The target is the Stage 0 sporulation protein A homolog from Clostridia.

Target sequence: MERCKVMVVDDQLWVRTMLLEALSSSGYLTFGVSNGKDALKMVHQEKPDIALIDMTIPGIDGFTLLAHLKKEKPDVAAIFMSGSSDMEYIDRARREGASGFLVKPFDMEELKSVLEELSTTLDLASRGEDRWEKDSGMGPMIS

Starting nanobody, numbered sequentially along the chain: QVQLQESGGGLVQAGGSLRLSCAASGNISRLFIMGWYRQAPGKEREFVAAILFDDKTKYADSVKGRFTISRDNAKNTVYLQMNSLKPEDTAVYYCASRALGYWGQGTQVTVSS

Computed backbone of the complex, before any changes:
Amino acid sequence: MERCKVMVVDDQLWVRTMLLEALSSSGYLTFGVSNGKDALKMVHQEKPDIALIDMTIPGIDGFTLLAHLKKEKPDVAAIFMSGSSDMEYIDRARREGASGFLVKPFDMEELKSVLEELSTTLDLASRGEDRWEKDSGMGPMIS
Amino acid sequence: QVQLQESGGGLVQAGGSLRLSCAASGNISRLFIMGWYRQAPGKEREFVAAILFDDKTKYADSVKGRFTISRDNAKNTVYLQMNSLKPEDTAVYYCASRALGYWGQGTQVTVSS
Repeated sequence: MERCKVMVVDDQLWVRTMLLEALSSSGYLTFGVSNGKDALKMVHQEKPDIALIDMTIPGIDGFTLLAHLKKEKPDVAAIFMSGSSDMEYIDRARREGASGFLVKPFDMEELKSVLEELSTTLDLASRGEDRWEKDSGMGPMIS
Repeated sequence: QVQLQESGGGLVQAGGSLRLSCAASGNISRLFIMGWYRQAPGKEREFVAAILFDDKTKYADSVKGRFTISRDNAKNTVYLQMNSLKPEDTAVYYCASRALGYWGQGTQVTVSS
């Protein structure tokens, strides 16, 4: 089984490097691009399982990139990253089949937890059976 | 921080219906997957249903065809419509964002025979 592939699309070097390192250390096969042109090339070549997409990258809007990803890999889990909590963007992301929408800044450990849940729930990279049916234990926290 | 509050539980006869609600408030932008779980006396908490960010749904086998999860995004509220209830459905029902560790306080559902 190949490891789950995560593409990070963000033009800010600092953000991209942090995400790539954190996710690689969590066992993902990661690669990053800084613009829409390179993102389209990597979509064709790598067909990522998960895509973290900054809404404000040069060369392509995030919704157009999502459409290209879905054409190449219909089960891709795309998560948008944005500095804005504009409800119209969030609603559009939902309607267009995104798997999530993150408002910056976000906690890296929470991101890792959500990606792990998405990876198992959506059966990305064939890592296992649907964990929802097998995981009947308590959640880790009760507030 | 996120707060989850369930409502809509109660006593119902077998074959009856209930609709549970789960209102989410706080910093909810990270709630990609919302779910319903239940815990009967003396048993472990078990998965019931989930709704994903794009409204796709998943169900435990024991409730498929009888329960429906749905969402009203304008109200940040997730619903569980429970039909054809059985005494075996008696439990405290929790809504949760399990990955992020947010759980509601629970609502009791009691199905009498």

All structures and binding effects here are computational predictions, not experimental measurements.

Does changing F to L at position 32, R to S at 98 and L to F at 100 loosen the binder's hold? Yes, the predicted hold is greatly reduced. No reliable pose emerges. The binder's F32, in CDR1, originally rests against the target's I79, G100, F101, L102, V114 and L118. Leucine may fill this largely hydrophobic patch poorly, though the substitutions cannot be separated.

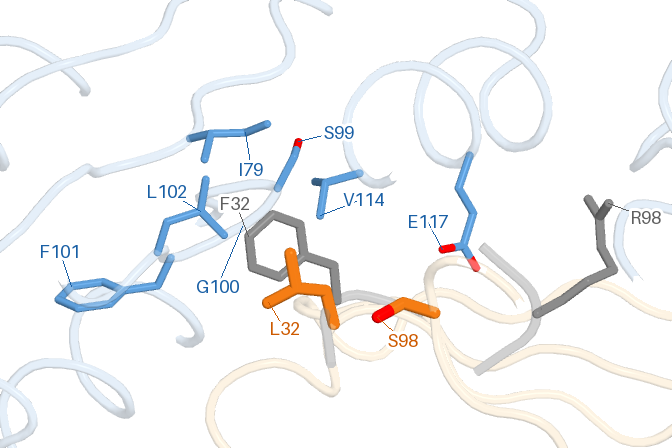
F to L at 32 and R to S at 98 near target F101, L102 and E117, with old side chains gray, new ones orange and target residues blue. Only one of the repeated predictions is pictured each time, with dashes for its possible hydrogen bonds; the text goes by what most predictions agree on, which may be fewer bonds.

Should I expect D to N at position 54, R to K at 98 and L to H at 100 to boost binding? No, expect little change. The binder's N54 hydrogen-bonds to the backbone of target G97 and A98, and its H100 to target E110. Binder K58, however, loses its bond to target T121. Gains and losses may cancel, and the starting design stays.

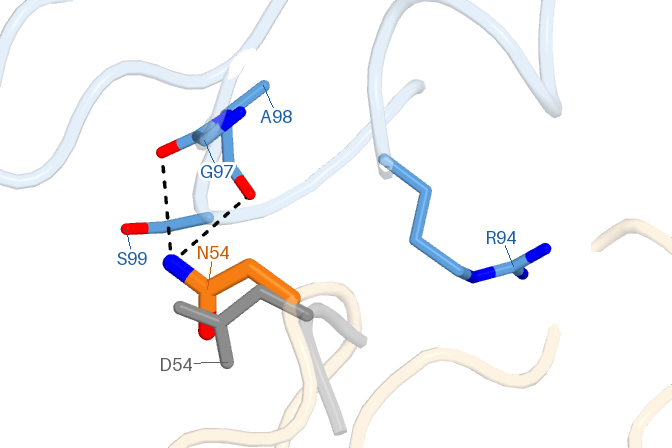
D to N at 54 near target G97 and A98.

In which direction do F to M at position 32, F to E at 53 and K to S at 58 push binding? Sharply downward, by prediction. The binder has no dependable placement. Its F53, in CDR2, normally nestles among target I90, A93, R94 and A98 through F101, where burying a charged glutamate could be costly, particularly with the ring at 32 also gone.

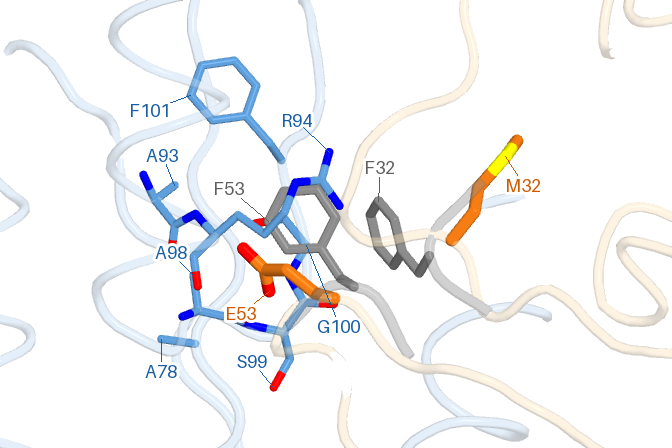
F to E at 53 and F to M at 32, overlaid on the earlier pose near target R94, A98 and F101.

What's the binding verdict on L to Y at position 52 with R to S at 98? Unfavorable: much weaker predicted binding. Both original residues only graze the target, and the variant's pose is uncertain. Tyrosine might crowd target T121 and L122, but the contacts do not settle the cause.

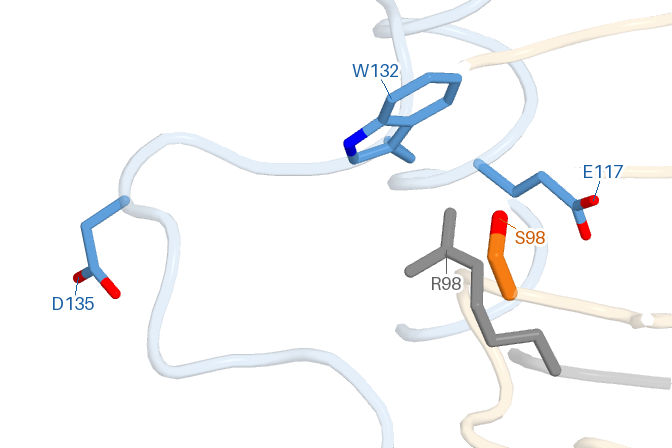
R to S at 98 near target E117, W132 and D135.

Can you tell me whether binding gets worse or better with S to T at position 29 and L to V at 52? Better, the prediction says. The pose shifts, bringing binder T29 against target I90 and binder V52 against target S99, L118, T121 and L122. These compact, branched side chains seem to seat well enough to offset lost packing on target W132. Both carry forward into the best design so far.

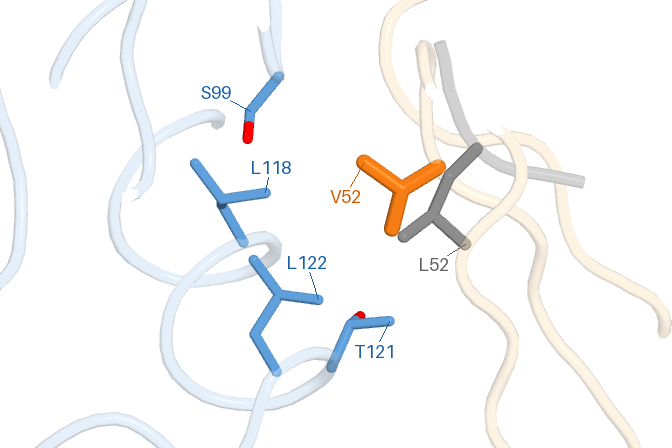
L to V at 52 near target S99, L118, T121 and L122.

Do I to A at position 33, R to G at 98 and A to G at 99 weaken the hold? Yes, the computed hold falls steeply. No trustworthy pose remains. Trimming binder I33 removes atoms that meet target E117 and L118, while trimming binder A99 removes a methyl beside target S113, V114 and E117. Consecutive glycines may also loosen CDR3.

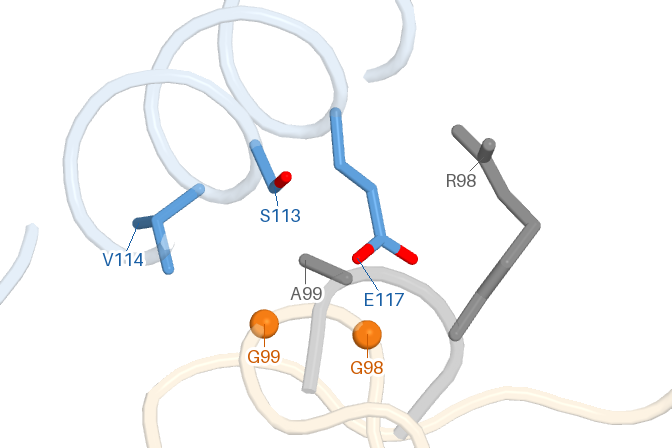
A to G at 99 and R to G at 98, overlaid on the earlier pose near target S113, V114 and E117.

Should I expect a boost from K to W at position 56, R to K at 98 and L to I at 100? No, expect a large decline. The binder's K56 lies against target L122 and near target K70. Tryptophan removes that like-charge pairing but may be too bulky; without a credible pose, the cause stays open.

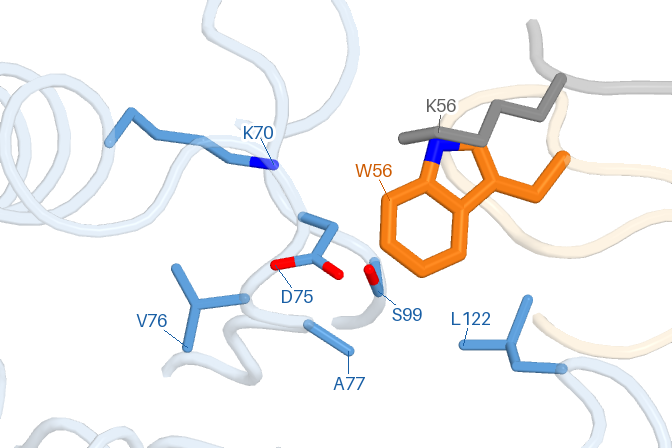
K to W at 56 near target K70, S99 and L122.

Which way do R to H at position 98 and L to K at 100 push binding? Far downward, in the model. Binder L100 leans on target E110, but the lysine forms no salt bridge there and merely brushes target E117. The pose shifts and binder V52 leaves target L118, suggesting that packing is lost with no compensating charge pair.

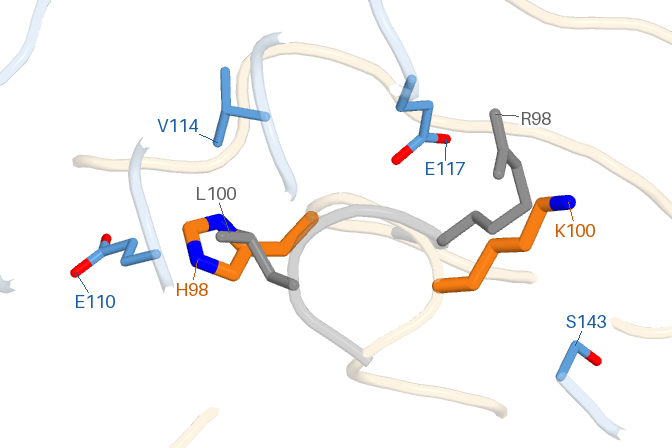
R to H at 98 and L to K at 100 near target E110 and E117, with the old binder overlaid on the new pose.

What's the verdict on T to R at position 29 with F to Y at 32? Unfavorable: weaker predicted binding. Binder R29 reaches target M87 as well as I90, while binder Y32 keeps target F101, L102 and V114 but loses G100. A charge or a hydroxyl may sit uneasily on these nonpolar surfaces.

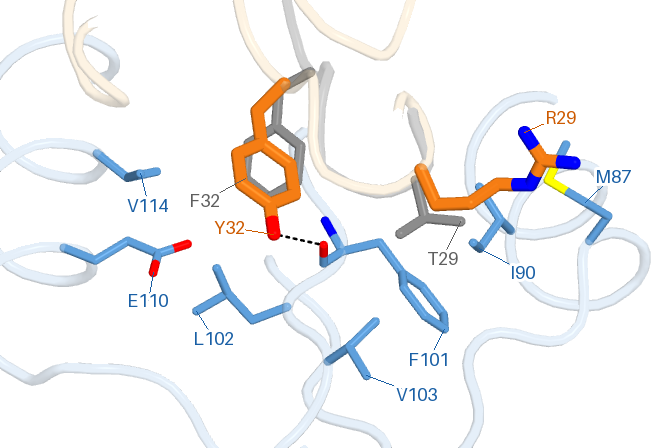
F to Y at 32 and T to R at 29 near target M87, I90, F101 and V114.

Does binding get worse or better with T to A at position 29, F to L at 32 and I to H at 33? Much worse, most likely. In a shifted pose, binder A29 loses target I90, and binder L32 retains only target V114. Binder H33 hydrogen-bonds to target E117 but leaves L118. The new bond apparently cannot repay so much hydrophobic packing.

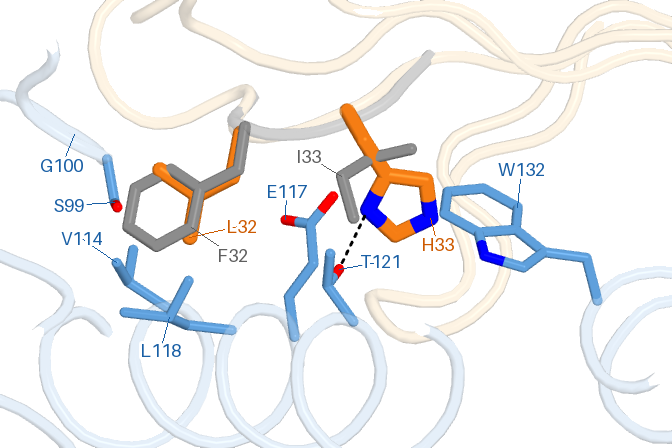
F to L at 32 and I to H at 33 near target V114, E117 and L118, with the old binder overlaid on the new pose.

May I ask whether T to L at position 29, I to M at 33 and F to H at 53 reduce the hold? Yes, a large reduction is predicted. The binder cannot be placed with confidence. Its contacts with target I90, L118 and the pocket beside A93 are all altered at once, so no single cause stands out.

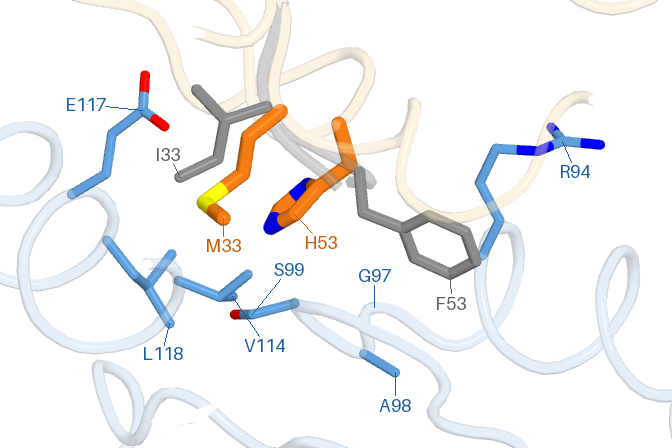
F to H at 53 and I to M at 33, overlaid on the earlier pose near target R94, S99 and L118.

Should I expect K to D at position 56 and L to N at 100 to improve binding? No, expect a steep decline. Binder D56 gains no salt bridge with target K70 and hardly reaches L122, while binder N100 has no lasting contact. As the pose shifts, packing on target I90 and L118 is also lost. These short polar side chains may offer too little surface.

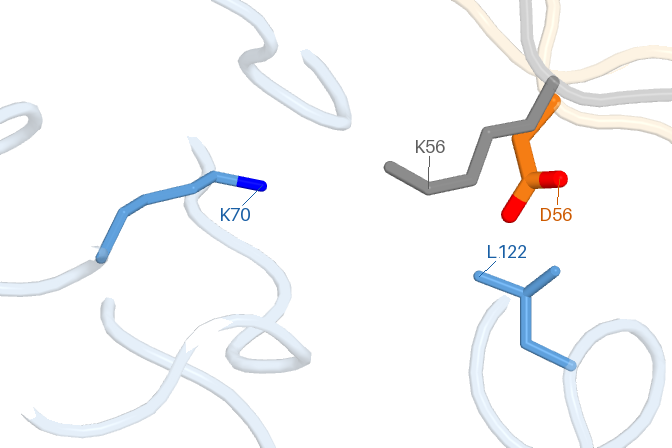
K to D at 56 near target K70 and L122.

In which direction do F to S at position 53, R to D at 98 and A to S at 99 move binding? Strongly downward, as computed. Binder S53 bonds to the backbone of target A98 but gives up most of the ring's packing, and binder F32 slips off target L102 and V114. Binder D98 also sits near target E117, where like charges probably repel.

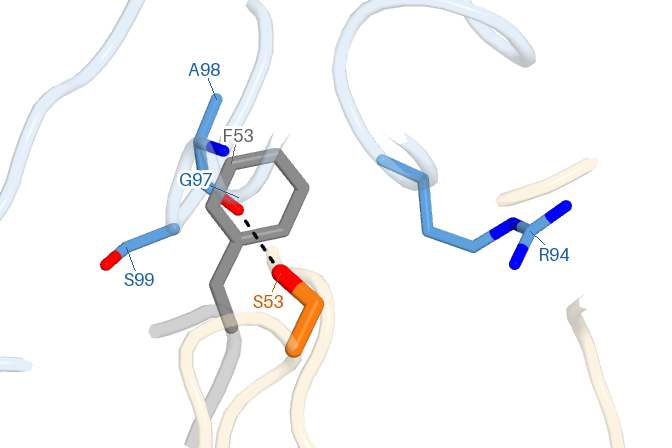
F to S at 53 near target R94 and A98, with the old binder overlaid on the new pose.

What's the binding verdict on T to M at position 29, F to N at 53 and R to K at 98? Favorable: stronger predicted binding. Binder M29 spreads across target M87, I90 and D91, and binder N53 hydrogen-bonds to the backbone of target R94 and A98. The pose shifts so that binder F32 leaves target L102 and V114 for the pocket at I90 and A93. That refilling may explain why losing the ring at 53 is tolerated here. Binder K98 makes only glancing contact. All three join the best design so far, with their individual shares unknown.

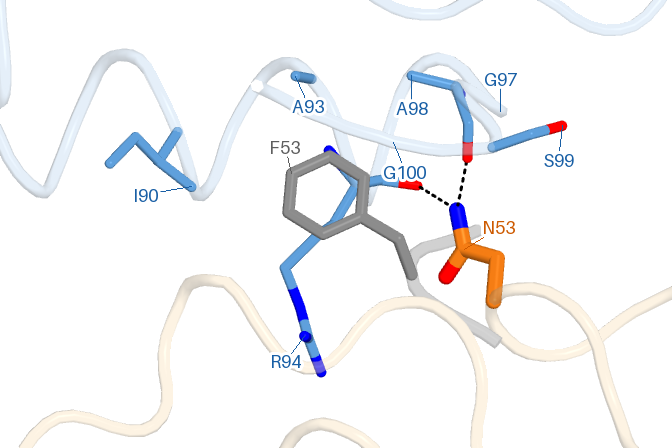
F to N at 53 near target I90, A93, R94 and A98.

Is binding worse or better with F to V at position 32 and K to N at 58? Far worse, by prediction. No convincing pose is found. Valine is probably too small for the pocket that binder F32 now fills, and asparagine cannot reproduce binder K58's salt bridge with target D123.

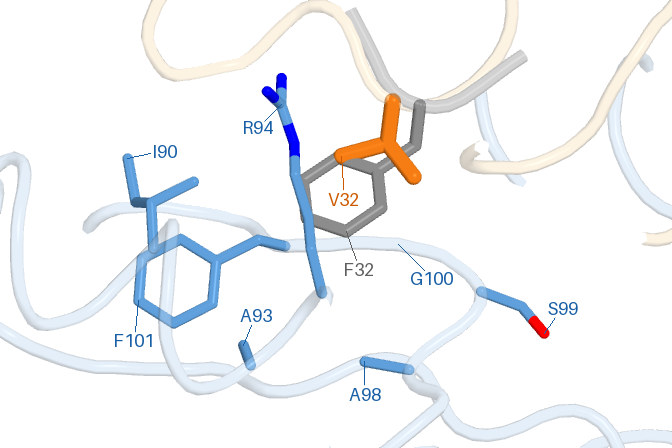
F to V at 32 near target I90, A93 and F101.

Do I to L at position 33 and S to T at 97 loosen the hold? Yes, the modelled hold is much weaker. Binder L33 keeps target E117 and L118 and adds T121, while binder T97 makes no stable contact. Elsewhere, binder M29 loses target D91 and binder L31 loses its backbone bond to target R94. These small changes do not readily explain so large a drop.

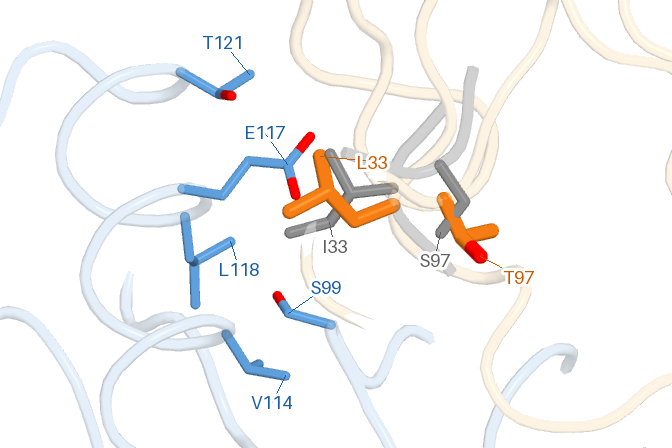
I to L at 33 and S to T at 97 near target E117, L118 and T121.

Should I expect I to A at position 33, N to F at 53 and A to G at 99 to boost binding? No, expect a large decline. Binder F53 reclaims the pocket, and binder F32 returns to target L102 and V114. Meanwhile binder A33 loses target L118, and binder G99 keeps only its backbone bond to target E117. The thinner packing along that helix plausibly contributes.

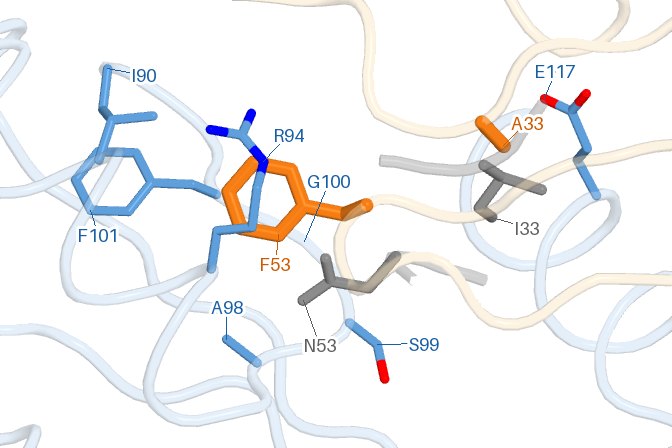
N to F at 53 and I to A at 33 near target I90, R94 and E117.

The best design overall comes from step 14 and carries M29, V52, N53 and K98. Its predicted interface is moderately confident.

Final sequence: QVQLQESGGGLVQAGGSLRLSCAASGNIMRLFIMGWYRQAPGKEREFVAAIVNDDKTKYADSVKGRFTISRDNAKNTVYLQMNSLKPEDTAVYYCASKALGYWGQGTQVTVSS

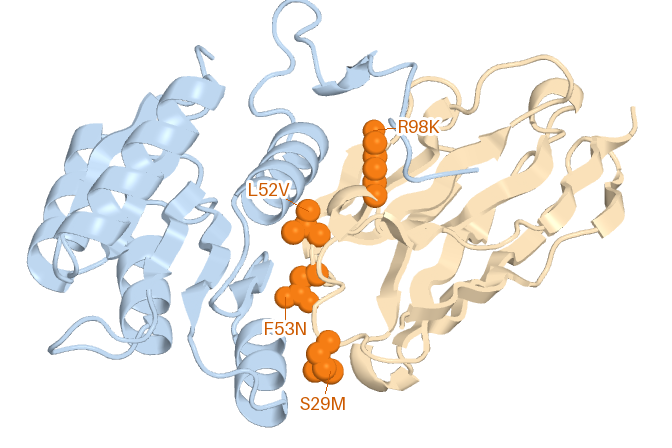
The whole final complex, with the target pale blue, the binder pale orange and side chains that differ from the start as orange spheres.

The predictions favor a phenylalanine in the target pocket formed by I90, A93, R94 and A98 through F101. In the best design, binder F32 supplies it while binder N53 bonds to the backbone at its rim. They also favor hydrophobic packing on either side: binder M29 against target M87 and I90, and binder I33, V52 and A99 along the target helix from S113 to L122. Positive side chains complete the modelled interface, with binder R30 pairing with target E110 and binder K58 with target D123.

The predictions discourage replacing binder F32 or I33, swapping binder A99 for glycine, putting a bulky ring at binder position 52 or 56, and placing an acid at binder position 98 near target E117. Every step changes several residues, so these preferences are inferences from combinations.